Side-chain changes in a minibinder for the flagellar export chaperone FliS

A helical surface that mixes hydrocarbon with charge poses a double problem: a binder must cover the oily patches without stranding charged groups away from water or a partner. The target here, the bacterial flagellar export chaperone FliS, presents such a surface, with leucine, isoleucine and phenylalanine lying close to arginine and glutamate. Every statement about binding that follows comes from computed structures and outcomes, not from measurement.

Target sequence: MSNPYASSAGNAYRETEILSATPGRLVVLTFDGLLAALARARVGITMGNDDVRIAGFDKARLMLGELLAALDVERGGDIARQLSGLYVFLLSELVTLGVRPDVATLDRITGIVRELRDAFHQIADTPRREVA

Starting binder, 76 residues: MATKEEILKIFSILVDKLLKFAKSSKEAKKVVKGAYLAFVEFIDEELDFSEEEFKELSEKMEEIAKKKLKEFKEKQ

The predicted pose of the binder on its target:
């Protein structure tokens, strides 16, 4: 997408979308979406609202599917396959939660996702000394 | 500009926190190995370390992961 000519000049509908799409940044954004969906599912469980719970888990599975689909199988199939083991584990836990909702398990999975997200954010957001 | 020492500290803390959520040695290994690989990929893509520095950093993170997984198993 970052064609040589277009990426240097840019126009209105290419400016923000393409230049911010690094693998690490996409992971953080996708984890944020996943966390929001898990929070919605949690509300559904605590309120006894099946529609909210199901919608939350459905979106959580969709967001995790995006993480899996975004893996660069074309560039590094072995690395992508090994990294997908984490995402497959999380997906398996979400499937189980969809069948048998459990706030304690949901909070555990949410904690794992949050810690991963926070660690990536810290590395990406570490102060930069441009002259150093 | 994250130094190698800062990255190792962040990773070590991450592993400690992830292990608090793990219910078994099997789960701990999956989560910690996944975190290690995700960190390696992120560092390779987002930071400008030399090949030598990247190899050193990756090896040290792997050592941290192995040590903490061993400690977790011993506490079971």
């Amino acid at each position: 997408m970052s064609n040589p000519y277009a990426s240097s000049a840019g126009n209105a509908y290419r400016e923000t979308e393409i230049l911010s799409a690094t693998p690490g940044r996409l992971v953080v954004l996708t984890f944020d979406g996943l966390l929001a969906a898990l929070a919605r599912a949690r509300v559904g469980i605590t309120m006894g609202n099946d529609d909210v719970r199901i919608a939350g888990f459905d979106k959580a599975r969709l967001m995790l599917g995006e993480l899996l689909a975004a893996l660069d199988v074309e560039r590094g199939g072995d690395i992508a396959r090994q990294l997908s083991g984490l995402y497959v584990f999380l997906l398996s836990e979400l499937v189980t939660l969809g069948v048998r909702p459990d706030v304690a398990t949901l909070d555990r999975i949410t904690g794992i996702v949050r810690e991963l997200r926070d660690a990536f954010h810290q590395i990406a957001d570490t102060p930069r000394r441009e002259v150093a | 500009m994250a130094t190698k020492e800062e990255i190792l500290k962040i990773f070590s803390i991450l592993v400690d926190k992830l292990l608090k959520f793990a219910k078994s040695s099997k789960e701990a290994k999956k989560v910690v190995k996944g975190a290690y690989l995700a960190f390696v990929e992120f560092i390779d893509e987002e930071l400008d370390f030399s090949e030598e520095e990247f190899k050193e950093l990756s090896e040290k993170m792997e050592e941290i992961a192995k040590k903490k997984l061993k400690e977790f198993k011993e506490k079971q």

In the starting model, the binder's first helix lays Ile10, Leu14, Leu18 and Phe21 along the target stretch from Arg108 to Gln122. Its second helix brings Val31, Ala38, Phe39 and Phe42 against target residues that include Phe89, Phe120 and Ile123. Binder Lys17 and Glu27 form salt bridges with target Glu115 and Arg108, respectively. Each candidate below changes the binder and is compared with the incumbent, the best design so far.

With M1E+K23W+A35K, predicted binding is far weaker. In the incumbent, loop residue Lys23 lies against target Arg108, Met1 grazes the target's tail, and Ala35 in the second helix sits just within reach of target Leu86 and Leu116. The candidate cannot be placed reliably on the target, so its contacts are unknown. A lysine forced between leucines is a plausible liability, but the changes cannot be separated.

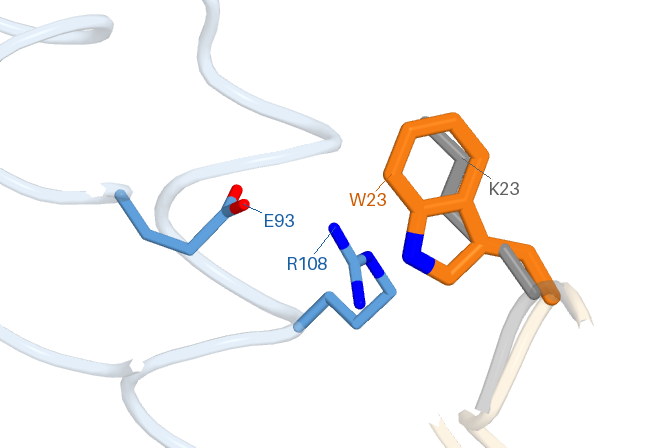
K23W, with the variant laid onto the earlier design's pose near Glu93 and Arg108; close-ups show the old side chain in gray, the new one in orange and target residues in blue. Only one of the repeated predictions is pictured each time, with dashes for its possible hydrogen bonds; the text follows the consensus of the predictions, so the two can differ.

K23G underperforms in silico. Binder Lys23 rests against target Arg108 despite their shared positive charge, and glycine keeps no lasting contact. The lysine's hydrocarbon stem may be worth more than the repulsion costs, or glycine may make the loop too flexible.

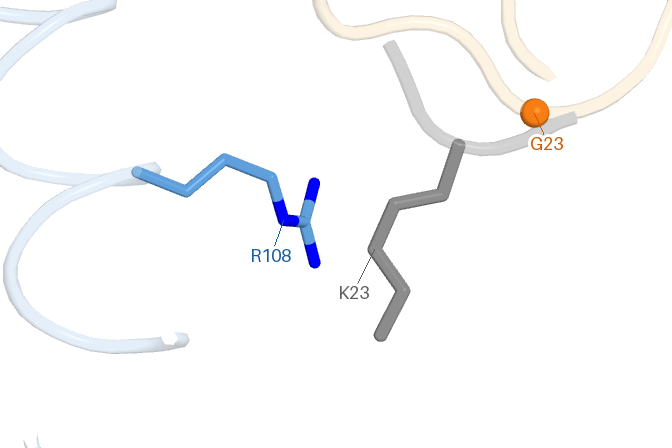
K23G beside target Arg108.

Predicted affinity increases with K30I. This second-helix lysine only brushes target Phe89, whereas isoleucine packs against the ring, and a branched hydrocarbon is probably the better cover for an exposed aromatic. Elsewhere, binder Leu37 gains target Ile79, while binder Glu45 loses its salt bridge to target Arg75. The candidate becomes the incumbent.

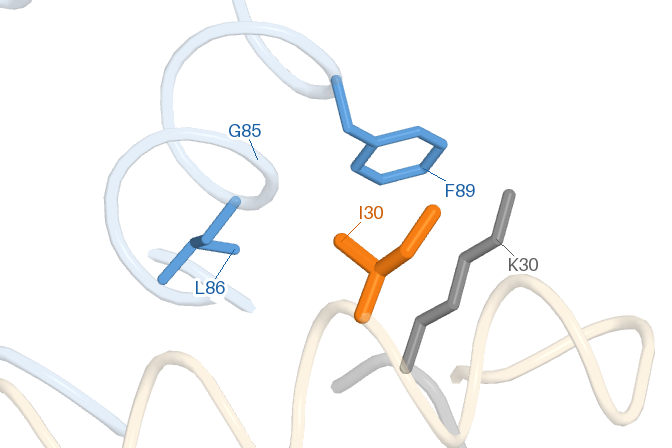
K30I with target Gly85, Leu86 and Phe89.

F42Y leaves predicted affinity about the same. Late in the second helix, tyrosine touches the same target residues as phenylalanine: Gly24, Phe120, Ile123 and Ala124. The ring seems to do the work, with room for a hydroxyl. A hydrogen bond appears between binder Lys33 and target Gln82 without evident benefit, and the change is not kept.

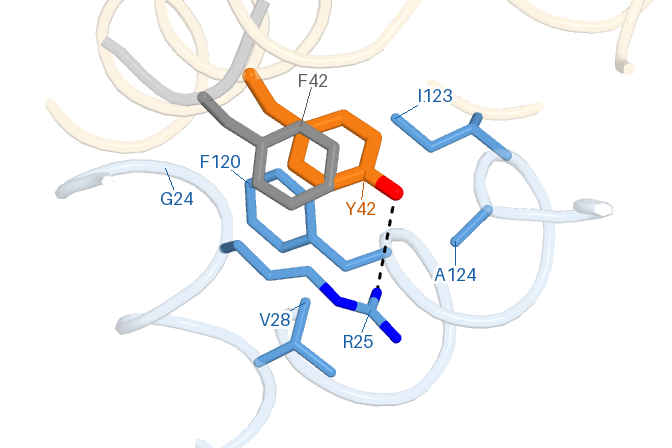
F42Y with target Gly24, Phe120, Ile123 and Ala124.

F21W+F42E+E45D is predicted to be damaging. At the end of the first helix, Trp21 preserves the phenylalanine's contacts and adds target Asp107. Binder Glu42 gives up target Gly24 and Ala124 and puts a carboxylate against Phe120 and Ile123, while the shorter Asp45 loses hold of target Pro23. Charge on a nonpolar patch is the likeliest cause, though no change is isolated.

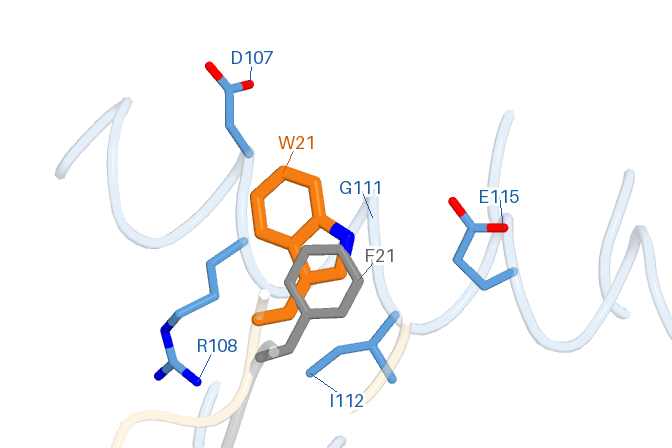
F21W with target Asp107, Arg108, Gly111 and Ile112.

Predicted affinity falls sharply with F21E+E27Y+V31T. Binder Phe21 covers target Arg108, Gly111 and Ile112 and makes a backbone hydrogen bond to Arg108; glutamate hardly reaches the arginine, despite the opposite charge. In the second helix, Tyr27 still packs on target Phe89 but forfeits the Arg108 salt bridge, and Thr31 shifts from Phe89 to Ile112. Losing an aromatic cover and an ion pair in one neighborhood could explain the drop.

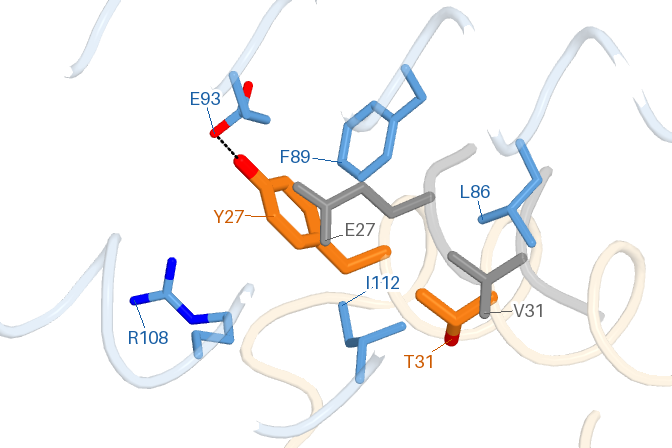
E27Y and V31T with target Phe89, Glu93, Arg108 and Ile112.

For Y36V, predicted binding is weaker. Neither side chain at this second-helix position holds a steady contact with the target, so the interface offers no explanation. Valine's lower helix propensity, or lost packing within the binder, may be responsible.

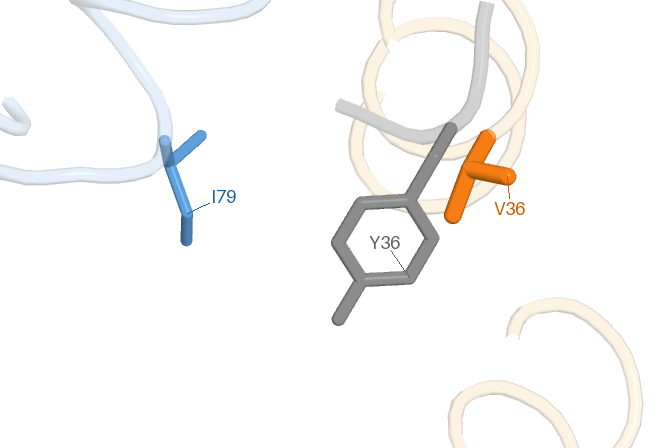
Y36V near target Ile79.

F21Y is predicted to be tolerated, with no clear gain. Tyrosine reproduces the phenylalanine's packing on target Arg108, Gly111 and Ile112, along with the backbone hydrogen bond, which suggests that the hydroxyl matters little. Binder Lys33 again bonds to target Gln82. The incumbent stays.

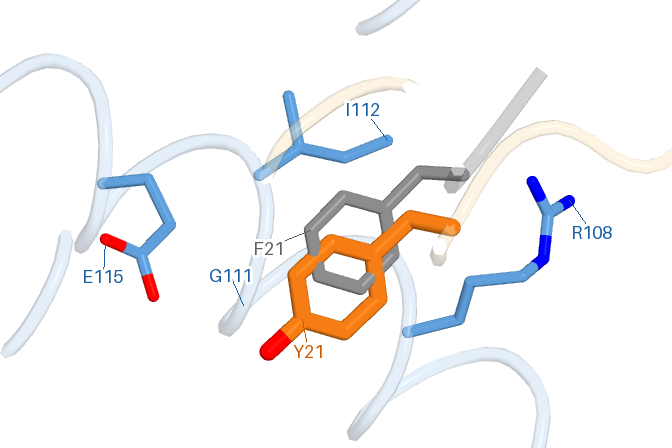
F21Y with target Arg108, Gly111, Ile112 and Glu115.

E45Q performs on a par with the incumbent in silico. Glutamine lies against target Pro23 as the binder's glutamate does, although binder Leu37 slips off target Ile79. The charge at this end of the second helix appears dispensable.

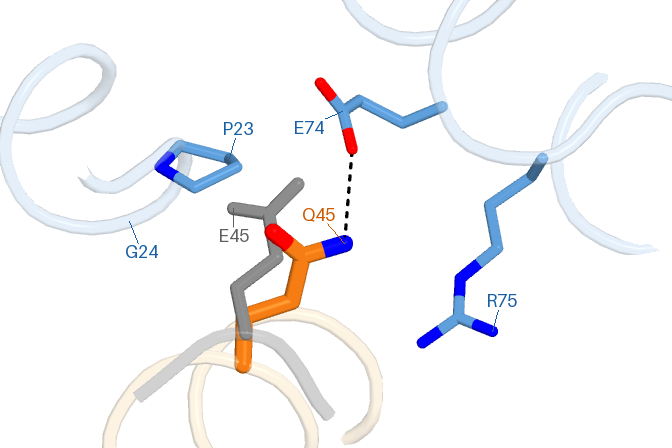
E45Q with target Pro23, Gly24, Glu74 and Arg75.

Predicted binding is stronger with F21Y+A38M. Binder Tyr21 again matches the phenylalanine's contacts. In the second helix, Ala38 touches only target Phe120, whereas methionine extends to Phe31, Leu71 and Leu116 as well. Since F21Y alone is neutral on the same incumbent, the gain most likely belongs to Met38, whose flexible nonpolar chain can fill space that alanine leaves empty. Both changes are carried forward.

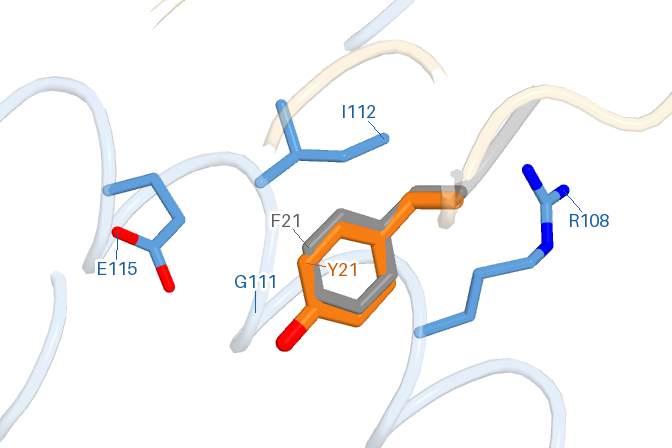
F21Y, from the F21Y+A38M candidate, with target Arg108, Gly111 and Ile112.

E41I makes little difference to predicted affinity. Binder Glu41, in the second helix, sits near the like-charged target Asp72; isoleucine removes that pairing and packs on target Ile79. The exchange looks favorable on paper, but perhaps water already screens the repulsion. It is not adopted.

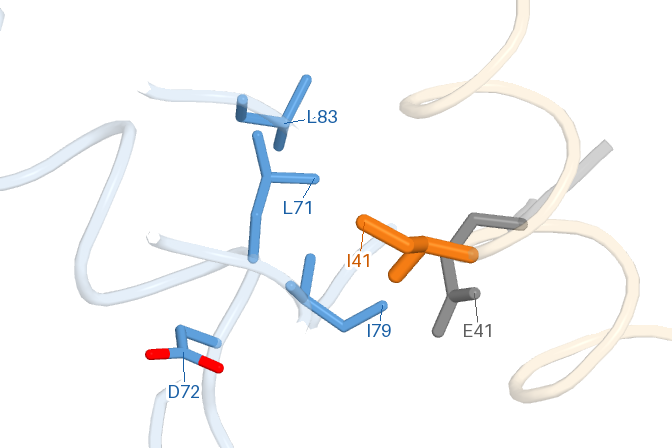
E41I with target Leu71, Asp72, Ile79 and Leu83.

E41R+E46N is also predicted to be neutral. Binder Arg41 forms a salt bridge with target Asp72 and a hydrogen bond to the Leu71 backbone, but approaches the positive Arg75. Binder Asn46 keeps the glutamate's contact with target Pro23 and bonds to the Gly24 backbone. These polar contacts may do little more than replace bonds to water.

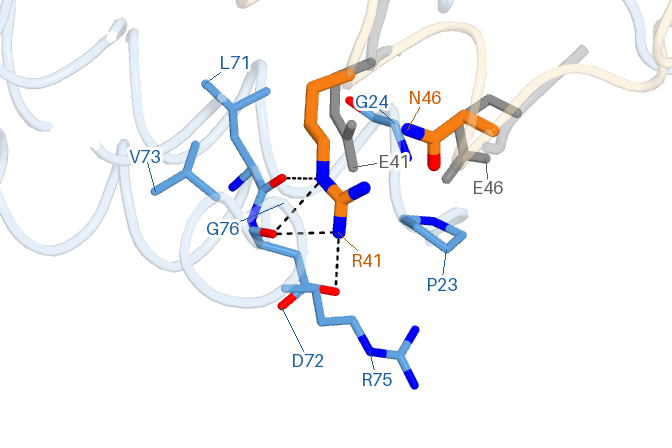
E41R and E46N with target Pro23, Gly24, Leu71, Asp72 and Arg75.

With K23Q+E41D+E46Y, predicted affinity holds level. Binder Gln23 stays against target Arg108 and swaps repulsion for a hydrogen bond. Asp41 touches target Leu71 and Ile79 but remains near Asp72, and Tyr46 spreads over target Pro23, Gly24 and Val27 while bonding to the Ala70 backbone. The added contacts bring no net advantage, and the incumbent stands.

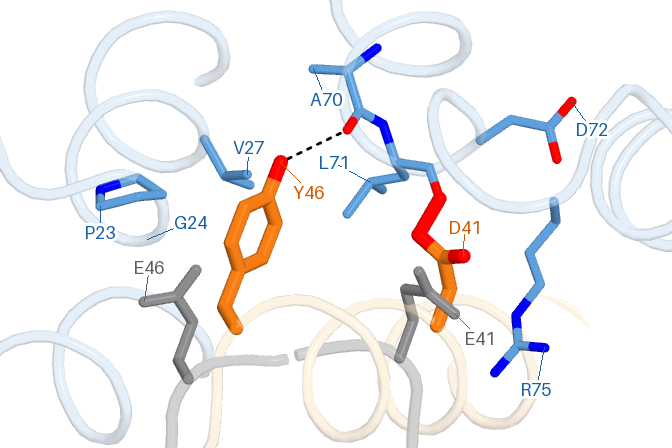
E46Y and E41D with target Pro23, Gly24, Val27, Ala70, Leu71 and Asp72.

K4P+K23Q+V31I neither outperforms nor underperforms in silico. Position 4, at the start of the first helix, stays clear of the target with either residue. Binder Gln23 again bonds to target Arg108, and Ile31 meets target Phe89 and Ile112 just as valine does. Set beside the glycine result, this suggests that position 23 benefits from a side chain but need not be charged.

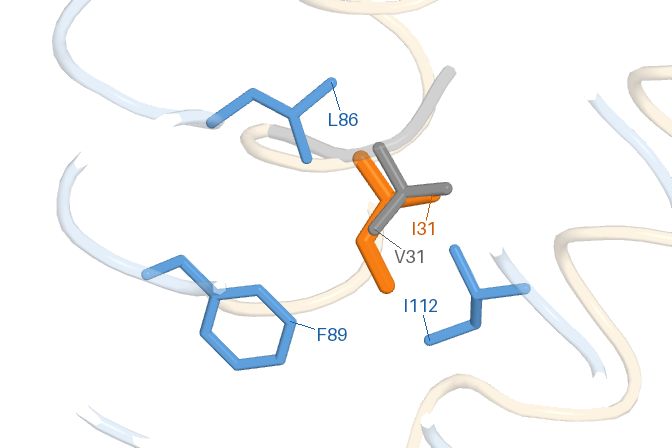
V31I with target Leu86, Phe89 and Ile112.

Predicted binding is essentially unchanged by E41L+F42L+D48Q. Binder Leu41 trades the nearby target Asp72 for packing on Ile79. Leu42 loses target Gly24 but retains Phe120, Ile123 and Ala124, and loop residue 48 gives up a faint contact with target Arg128. Nonpolar bulk at position 42 may therefore suffice without a ring, unless the other changes mask a loss.

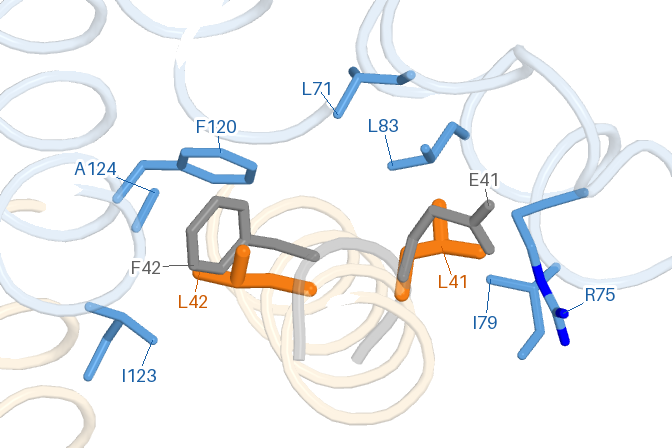
F42L and E41L with target Ile79, Phe120, Ile123 and Ala124.

L18F+E41Y+E46Q underperforms by a wide margin in silico. In the first helix, Phe18 keeps the leucine's contacts with target Ile112 and Leu116 and adds Glu115. Binder Tyr41 leaves target Asp72 for Arg75 and Ile79, Gln46 bonds to the target's Gly24 backbone, and binder Glu45 moves close to the like-charged target Glu74. These contacts hardly explain so large a loss. Crowding by a new ring is possible, with position 18 a suspect because position 41 accepts varied residues.

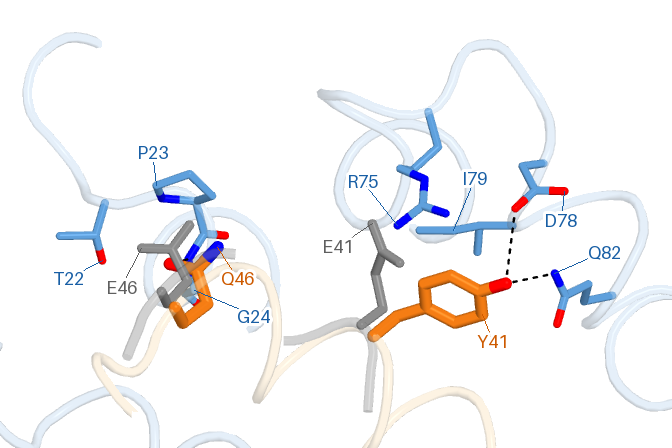
E41Y and E46Q with target Pro23, Gly24, Arg75 and Ile79.

F42Y+D44I+L47T is predicted to be advantageous and becomes the incumbent. Binder Tyr42 lets go of target Gly24, keeps Phe120, Ile123 and Ala124, and now hydrogen-bonds to the Ile123 backbone. Ile44 just reaches target Ile79, where aspartate had no contact, and loop residue 47 loses a marginal touch on Ile123. Binder Lys33 and Glu46 gain hydrogen bonds to target Gln82 and the Gly24 backbone, respectively, and binder Glu41 moves away from target Asp72. F42Y alone is neutral on an earlier incumbent, so the credit stays with the combination.

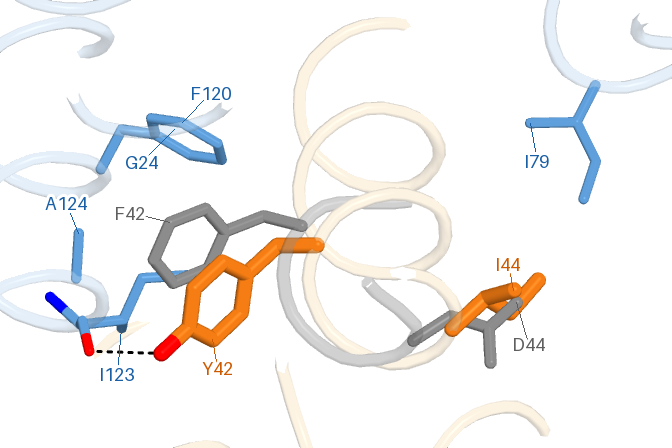
F42Y and D44I with target Ile79, Phe120, Ile123 and Ala124.

Predicted affinity is much lower for E6Q+I10R+E41P. In the first helix, Ile10 covers target Ala119, Gln122 and Ile123; arginine keeps only Gln122 and adds a hydrogen bond to Thr126. Binder positions 6 and 41 lose their slight contacts, and binder Lys33 parts from target Gln82. Either the uncovered nonpolar patch or a proline distorting the second helix could account for the loss.

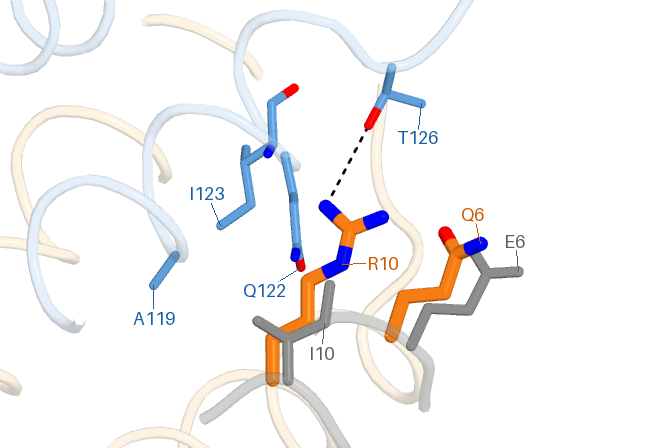
I10R and E6Q with target Ala119, Gln122, Ile123 and Thr126.

The best design overall carries F21Y+K30I+A38M+F42Y+D44I+L47T. It far outperforms the starting binder in silico, and its interface is modelled with confidence.

Final binder: MATKEEILKIFSILVDKLLKYAKSSKEAKIVVKGAYLMFVEYIIEETDFSEEEFKELSEKMEEIAKKKLKEFKEKQ

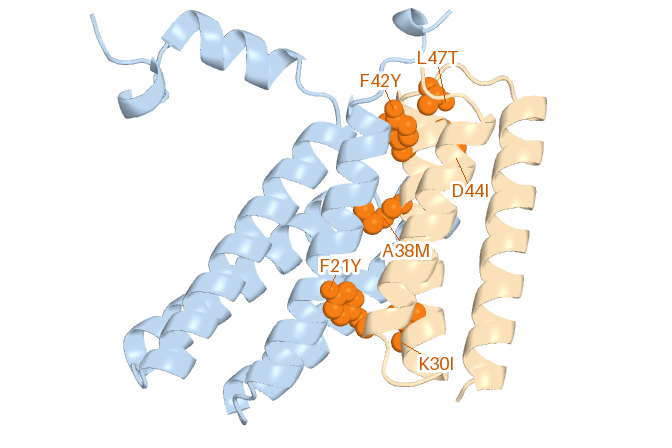
The final complex, with the target in pale blue, the binder in pale orange and side chains that differ from the start as orange spheres.

For this target, the predictions favor nonpolar coverage from both binder helices. On the first, Ile10, Leu14 and Leu18 cover the target from Ile112 to Ile123, and phenylalanine or tyrosine at position 21 lies over Arg108, Gly111 and Ile112. On the second, the best-supported gains are isoleucine at 30, against target Phe89, and methionine at 38, reaching target Phe31 and Phe120. Binder position 31 suits valine or isoleucine, Phe39 covers target Ala119 and Ile123, and position 42 wants a large, mostly nonpolar side chain, with tyrosine doing best alongside Ile44 and Thr47.

Around that core, the models favor retaining the binder's Lys17 and Glu27 salt bridges, Tyr36, and lysine or glutamine at 23. Extra contacts from positions 41 and 46 bring little predicted gain on their own. The changes to avoid are glycine at 23 and valine at 36 and, less certainly because they appear only in combinations, charge at 10, 21, 35 or 42, phenylalanine at 18 and proline in the middle of the second helix's binding face.